Editing a minibinder against an SCP2 domain-containing protein

The target is an SCP2 domain-containing protein from Hyphomicrobiales.

Target sequence: MTPSPDATDDAVTRAFAGLPALLDEAPRLVARGRLLDCDCLIGPMARPFHAAIRAGRIVELAPSPVLMRSWRFSYRATPQAWSAYWQAEPKPGWHDLLALTKRGEAVLEGDLHPFMAHLQYFKDLLALPRQHFAAAVS

Starting binder sequence: NEEIEELEESIERFESKVKKDSSLAVIKEAAKNLLIDAAELLPKDERDEAALLVAEVQKAKSPEDALKSFDKVLEIAKKKLAELKAQ

Co-folded model of the target and the binder:
């Protein structure tokens, strides 16, 4: 049975809200981002979070609205794309952040340099909810 | 080999788009998408350079300035394609 669009959006929003705690429990990932200081938008297409990243830790994660906050880049995707991305064994083309952008399910905007310079860090960071997401919505 | 074909198609697509329509908006979008397509094939130093050039395209206020930086992104991608074909 496919969850309703609202239930998927709620689950994706909860997954993003929990991201700082997941990252704090991943010290090797934090260490990989030790040179990264970046404000960015990440999350669902319509209601992204503003993440303040300092030395590889999310020190603040603010929900939308984000109009008065500066940021370097934005990576936003549909809730359906996040749900597919966080399956334990995602389908080909849904496993990769850049593939989601190529298929039009995600939008990467702004100053792309911090994202590209730390590409593996962001891939690992944004994949963290995969640990628990499929179990939470089954 | 599939990577070679995908990069080659991306270069051809975005070079052709900009040649057909050199408006600022088209150049900005082409530069971003070419970088996205090439990013994982580039070693970190070249990826960083390409990303800075795309940032220059995004900041450009004229098509002429945007095109100069876009052409440098194209050259990075074409050099990588040539290296992959020689292997």
């Amino acid at each position: 049975m496919t969850p309703s669009p609202d239930a998927t959006d709620d689950a994706v929003t909860r997954a993003f809200a929990g991201l700082p705690a997941l990252l704090d429990e991943a010290p090797r990932l934090v260490a990989r981002g030790r040179l990264l200081d970046c404000d960015c938008l990440i999350g669902p297409m319509a209601r992204p979070f503003h993440a303040a990243i300092r030395a590889g830790r999310i020190v603040e994660l603010a929900p939308s609205p984000v109009l008065m906050r500066s940021w370097r880049f934005s990576y936003r995707a549909t809730p359906q794309a996040w749900s597919a991305y966080w399956q334990a064994e995602p389908k080909p083309g849904w496993h990769d952040l850049l593939a989601l952008t190529k298929r039009g399910e995600a939008v990467l905007e702004g100053d792309l340099h911090p994202f590209m310079a730390h590409l593996q860090y962001f891939k690992d960071l944004l994949a963290l909810p995969r640990q628990h997401f499929a179990a939470a919505v089954s | 080999n599939e990577e070679i074909e995908e990069l080659e198609e991306s270069i051809e697509r975005f070079e052709s788009k900009v040649k057909k329509d050199s408006s600022l908006a088209v150049i900005k979008e082409a530069a971003k998408n070419l970088l996205i397509d090439a990013a994982e094939l580039l070693p970190k130093d070249e990826r960083d350079e390409a990303a800075l050039l795309v940032a220059e395209v995004q900041k450009a206020k004229s098509p002429e300035d945007a095109l100069k930086s876009f052409d440098k992104v194209l050259e990075i991608a074409k050099k990588k394609l040539a290296e992959l074909k020689a292997q």

Every structure and outcome here is computed, and none has been confirmed by experiment.

1. Q: Ile36, on the binder's second helix, rests against the target's Leu98, Lys102 and Leu108. What does I36L do to affinity?

A: It lowers the predicted affinity, so the starting design remains the current lead. Leu36 only grazes the target's Leu98, Thr101, Leu108 and Met116. The two side chains are equal in size, but isoleucine branches closer to the backbone, a shape that probably fits this surface more snugly.

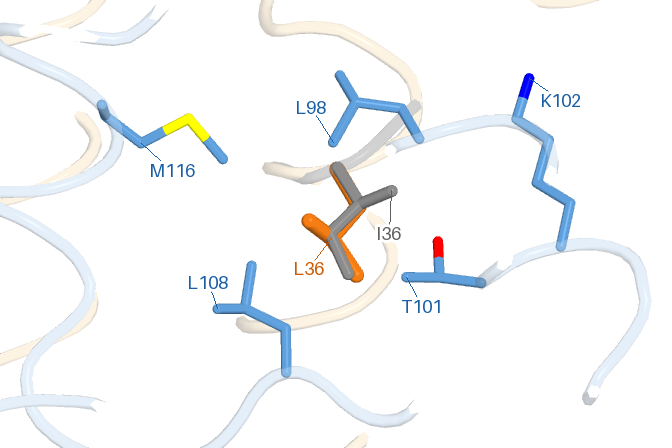
I36L with target Leu98, Thr101, Lys102, Leu108 and Met116, showing the old side chain in gray, the new in orange and target residues in blue. Here and below, any dashes link polar atoms that lie close in one sampled model; the description keeps to bonds found in a majority of the models.

2. Q: The binder's Leu35 touches target Leu112 and Met116. Its Glu40 touches Leu98 and forms a salt bridge with Lys123, close to the like-charged Asp96. Its Ala51, on the third helix, meets His113 and Met116. Does L35W/E40K/A51L retain, exceed or fall short of the current lead's binding?

A: It is predicted to fall far short, with no reliable bound arrangement. Two larger side chains may crowd Met116, and Lys40 may repel Lys123, but their effects cannot be separated.

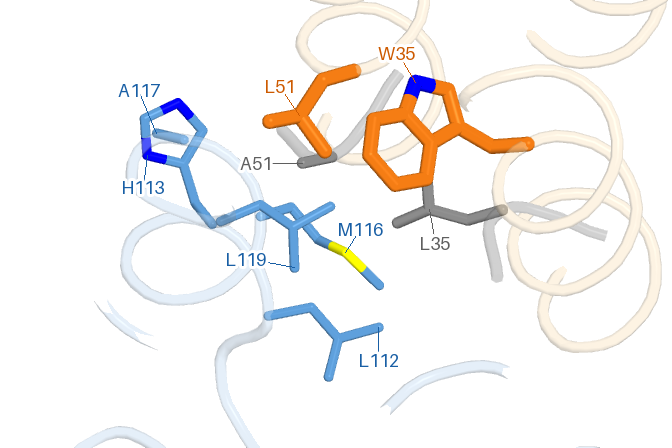
A51L and L35W with target Leu112, His113, Met116, Ala117 and Leu119.

3. Q: Glu2, on the binder's first helix, has no lasting contact with the target. Could E2R weaken the interaction?

A: That is unlikely, as predicted binding stays similar, and the edit is set aside. Arg2 also makes no lasting contact, which probably explains why reversing the charge matters so little.

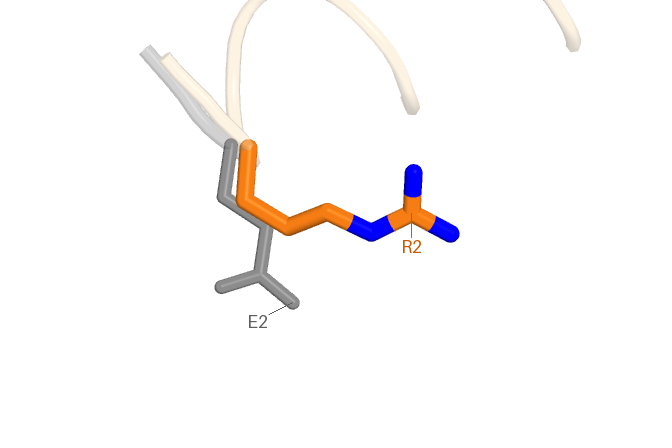
E2R, with no target residue near enough to draw.

4. Q: The binder's Glu2 and its loop residue Ser62 lie off the interface, while Glu40 touches target Leu98, pairs with Lys123 and sits near Asp96. What does E2R/E40N/S62T do to binding?

A: It enhances predicted binding, and this mutant becomes the current lead. Asn40 hydrogen-bonds to both Asp96 and Lys123, while Arg2 and Thr62 make no steady contact. The binder's Ile36 trades target Leu98 and Lys102 for Thr101, and its Asp37 now meets Lys102.

A neutral amide can donate and accept hydrogen bonds, serving both charged partners without repelling either. That makes E40N a plausible source of the gain, though it is not tested alone.

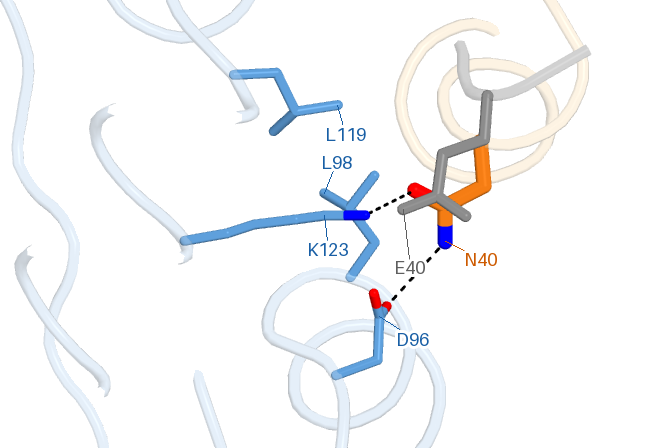
E40N with target Asp96, Leu98, Leu119 and Lys123.

5. Q: Ala55, on the binder's third helix, just brushes target Asp111. Following A55N, how does the binder compare with the current lead?

A: It is expected to bind comparably, and the lead is unchanged. Asn55 gains a hydrogen bond to Asp111, but such a bond at the edge of an interface may only replace one already made with water.

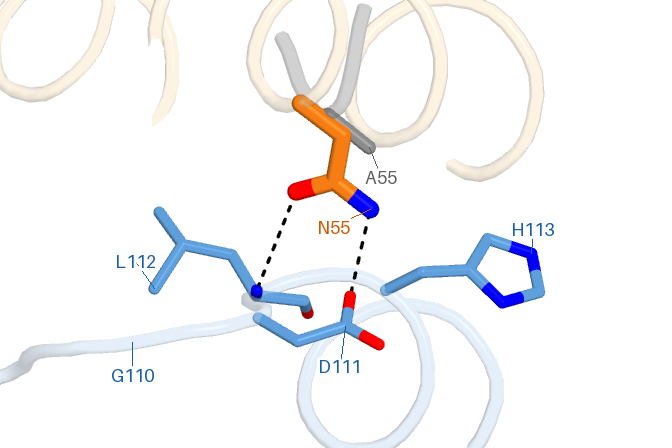
A55N with target Gly110, Asp111, Leu112 and His113.

6. Q: The binder's Asn40 bridges target Asp96 and Lys123, and its Ala55 grazes Asp111. Its Arg47, on the third helix, hydrogen-bonds to the backbone of Met116 and lies against Met116 and Leu119. What does N40Q/R47Y/A55Y do to affinity?

A: It lowers predicted affinity sharply, and the binder finds no dependable position on the target. Glutamine may overreach its partners, and the rigid tyrosines may fit poorly, but no single edit can be blamed.

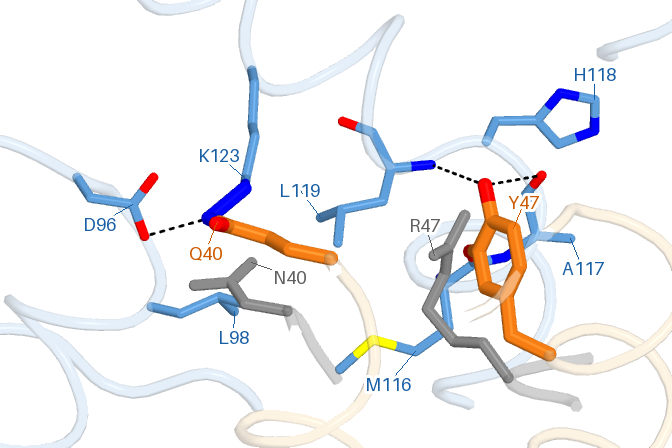
R47Y and N40Q with target Asp96, Leu98, Met116, Ala117, His118, Leu119 and Lys123.

7. Q: Pro43, in the loop between the binder's second and third helices, makes no steady target contact. Does P43L retain, exceed or fall short of the current lead's binding?

A: It retains the predicted binding and is not carried forward. Leu43 also stays clear of the target, and the loop apparently tolerates losing proline's rigidity.

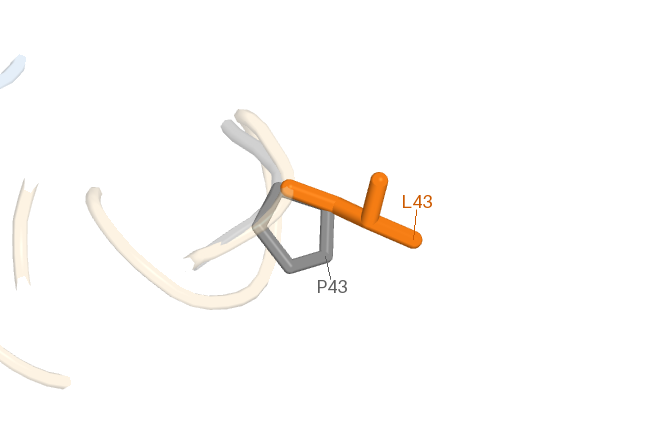
P43L, with no target residue within drawing range.

8. Q: The binder's Asp37 touches target Lys102, its Arg47 holds Met116 and Leu119, and its Leu52 leans on His113. Could D37L/R47L/L52N weaken the interaction?

A: Yes, the prediction is weaker binding. Leu37 still meets Lys102, and Leu47 still touches Met116 and Leu119, but the backbone hydrogen bond is gone. Asn52 hydrogen-bonds to His113, as does the binder's Asp48, which leaves Ala117.

The new bonds may fail to repay the loss of arginine's bond or of the negative charge beside Lys102, though each edit's share is unknown.

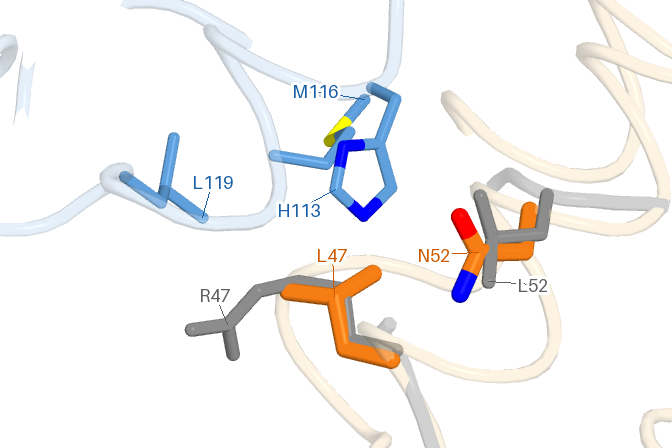
R47L and L52N with target His113, Met116 and Leu119.

9. Q: Asp48, on the binder's third helix, sits against target Ala117. What does D48S do to binding?

A: It improves predicted binding, and the mutant becomes the current lead. Ser48 keeps the contact with Ala117, while the binder's Lys44 loses its hydrogen bond to that residue's backbone. These contacts do not explain the gain. One possibility is that a small, neutral side chain is easier to shield from water beside a nonpolar residue than a charged one.

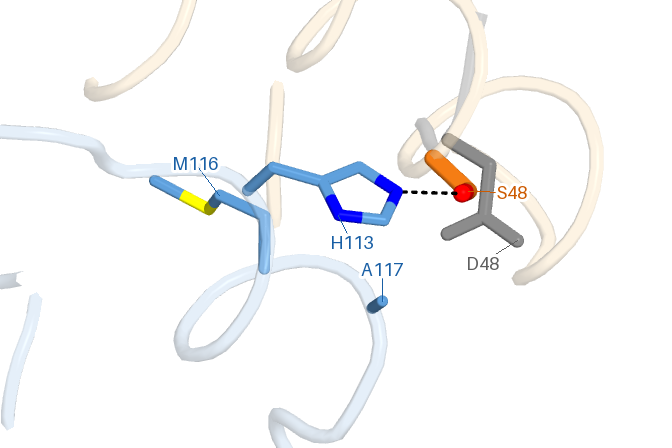
D48S with target His113, Met116 and Ala117.

10. Q: The binder's Leu52 rests on target His113. Following L52Q, how does the binder compare with the current lead?

A: Its modelled binding is comparable, so the lead keeps leucine. Gln52 only skims His113, which suggests that close nonpolar contact here adds little.

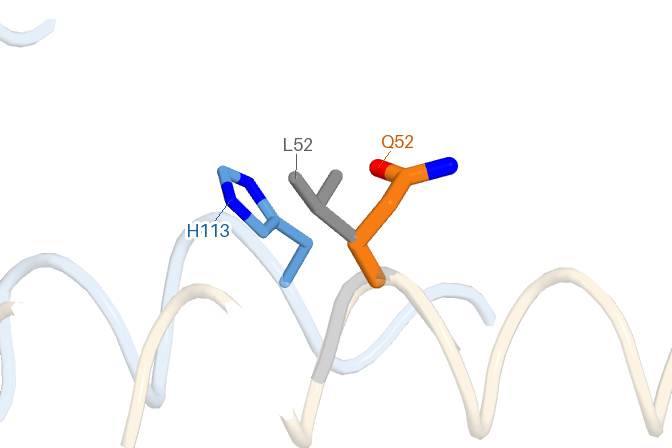
L52Q with target His113.

11. Q: Lys32, on the binder's second helix, hydrogen-bonds to the backbone of Leu108 in a target strand. The binder's Lys44 grazes Ala117, and its Leu52 touches His113. What does K32M/K44E/L52Y do to affinity?

A: It lowers the expected affinity. Met32 gives up the hydrogen bond and settles against target Leu112, as does the binder's Leu35. Glu44 and Tyr52 only brush Ala117 and His113, respectively. Methionine's side chain cannot replace lysine as a hydrogen-bond donor, a plausible cause of the loss, although the other edits may contribute.

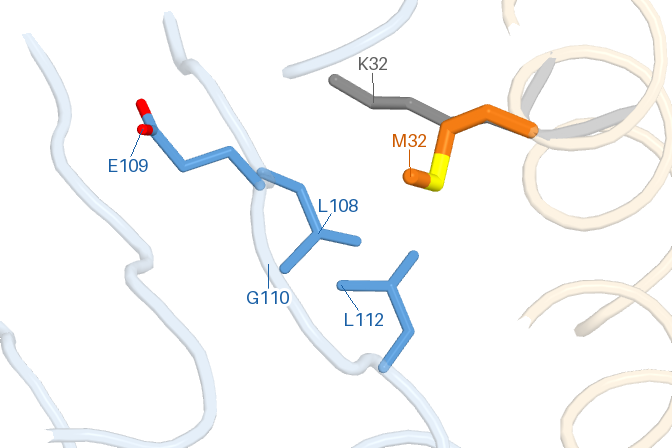
K32M with target Leu108, Glu109, Gly110 and Leu112.

12. Q: The binder's Arg47 bonds to the backbone of target Met116 and lies along Met116 and Leu119. Does R47W retain, exceed or fall short of the current lead's binding?

A: It falls far short in the prediction. Trp47 scarcely reaches Met116. The binder's Leu35 gains contact with Leu112, but its Asn40 loses both Asp96 and Lys123. A broad, rigid ring probably cannot copy arginine's flexible stem and bonding tip, and the disturbance seems to spread to the neighboring helix.

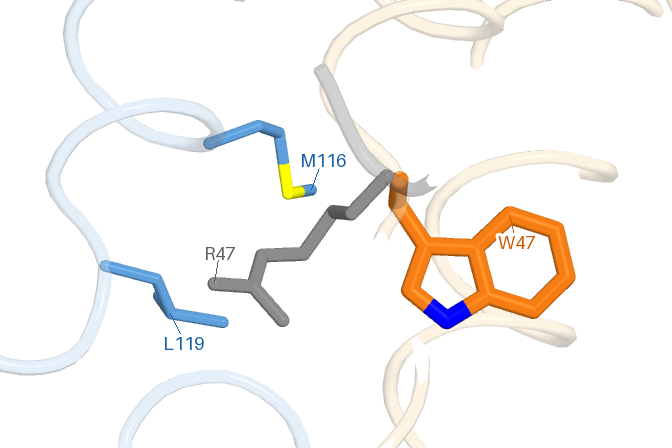
R47W with target Met116 and Leu119.

13. Q: Ala39, on the binder's second helix, nestles against target Met116. Could A39I weaken the interaction?

A: Yes, it is predicted to weaken it greatly. Ile39 reaches Leu98, Met116 and Leu119, and the binder's Ile36 regains Lys102. However, the binder's Arg47 loses its hydrogen bond and its contacts with Met116 and Leu119. Isoleucine appears to take space that arginine needs, so the added nonpolar contact comes at a high price.

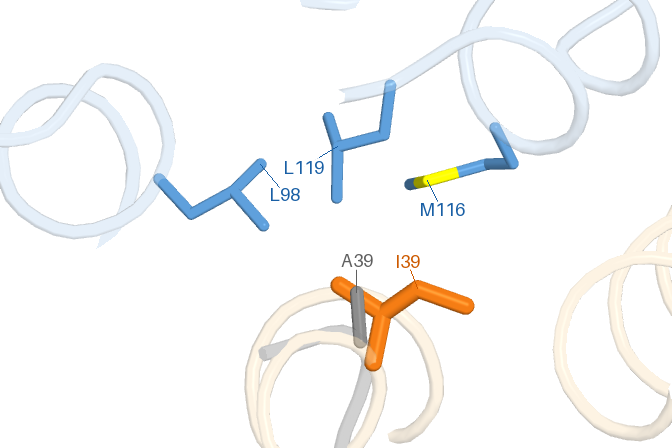
A39I with target Leu98, Met116 and Leu119.

14. Q: The binder's Leu52 lies against target His113. What does L52R do to binding?

A: It leaves predicted binding about the same, and the lead stands. Arg52, like glutamine before it, makes only glancing contact with His113. The position probably has enough access to water to accept a long polar or charged side chain.

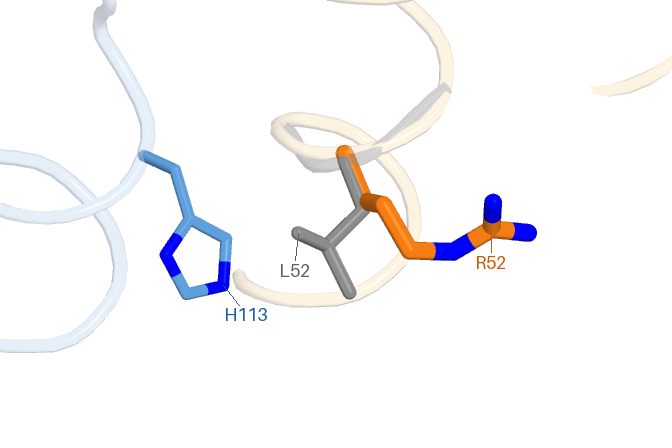
L52R with target His113.

15. Q: The binder's Ala39 presents its methyl group to target Met116. Following A39E, how does the binder compare with the current lead?

A: It is predicted to bind far worse, and no trustworthy complex emerges. Glutamate would bring both bulk and charge into largely nonpolar surroundings. Since nonpolar isoleucine also fares badly, limited room is the simplest shared explanation.

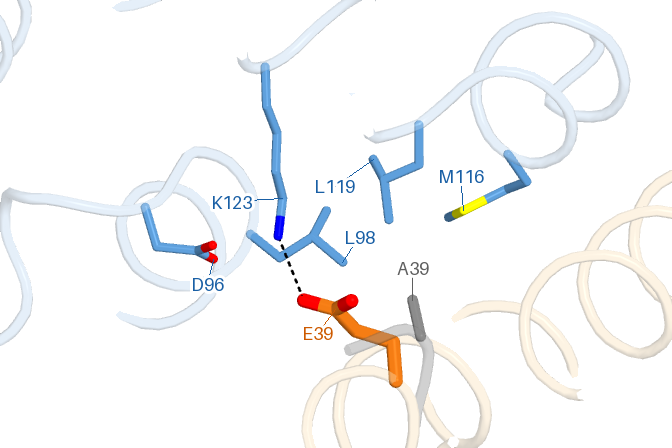
A39E with target Asp96, Leu98, Met116, Leu119 and Lys123.

16. Q: The binder's Arg47 touches target Met116 and Leu119 and donates a hydrogen bond to the Met116 backbone. What does R47F do to affinity?

A: It lowers computed affinity steeply, leaving the binder's placement uncertain. Phenylalanine's side chain cannot make that bond, and its ring may be an awkward fit. Together with tryptophan, it suggests that aromatic bulk is a poor substitute for arginine here.

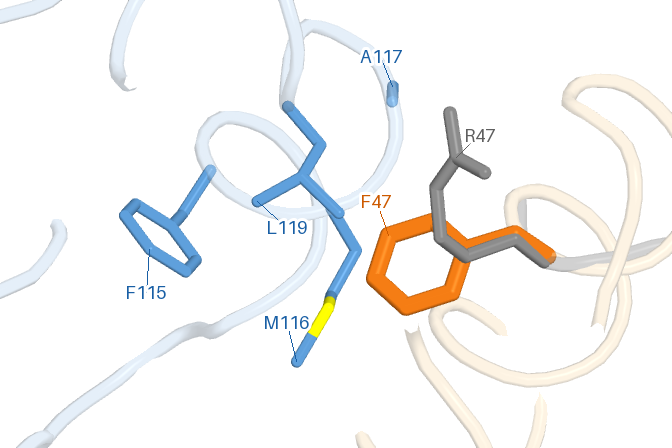
R47F laid onto the earlier design's pose, with target Phe115, Met116, Ala117 and Leu119.

17. Q: The binder's Ala51 sits against target His113 and Met116. Does A51Y retain, exceed or fall short of the current lead's binding?

A: It is expected to fall far short, with no convincing bound structure. Alanine probably lets the third helix approach the target closely, leaving no room for a ring. The mutant containing A51L fits this reading, though it carries other edits too.

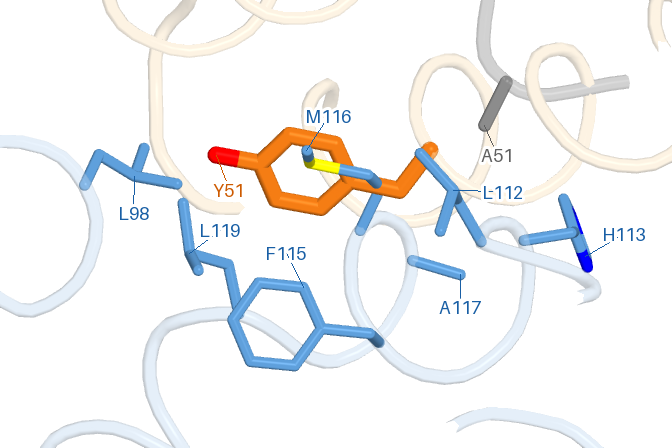
A51Y laid onto the earlier design's pose, with target Leu98, Leu112, His113, Phe115, Met116, Ala117 and Leu119.

The best design overall is the mutant from trial 9, which carries E2R/E40N/D48S/S62T. It has a confidently modelled interface and is predicted to bind far better than the starting design.

Final binder sequence: NREIEELEESIERFESKVKKDSSLAVIKEAAKNLLIDAANLLPKDERSEAALLVAEVQKAKTPEDALKSFDKVLEIAKKKLAELKAQ

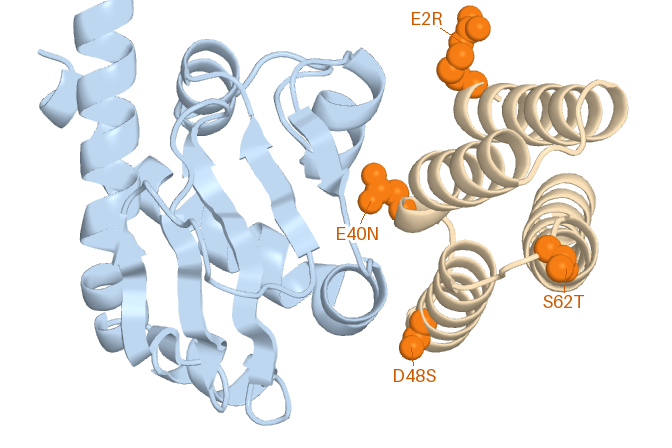
The whole final complex, with the target in pale blue, the binder in pale orange and side chains that differ from the start as orange spheres.

What does this target want from a binder? The predictions favor a close fit around the target's Met116, supplied by the binder's Leu35, Ala39, Arg47 and Ala51. Positions 39 and 51 do best staying small, and position 47 favors arginine, which combines nonpolar contact with a backbone hydrogen bond. Beside this core, isoleucine is preferred to leucine at binder position 36, against target Thr101 and Leu108, and serine to aspartate at 48, against Ala117.

On evidence from combined edits, the predictions also favor the binder's neutral Asn40 between target Asp96 and Lys123, its Lys32 bonding to the Leu108 backbone, and its Asp37 beside Lys102. Binder positions 2, 43, 52 and 55 tolerate the single edits tried. The predictions argue most strongly against aromatic rings at 47 or 51, bulk at 39, and any new contact that displaces Arg47.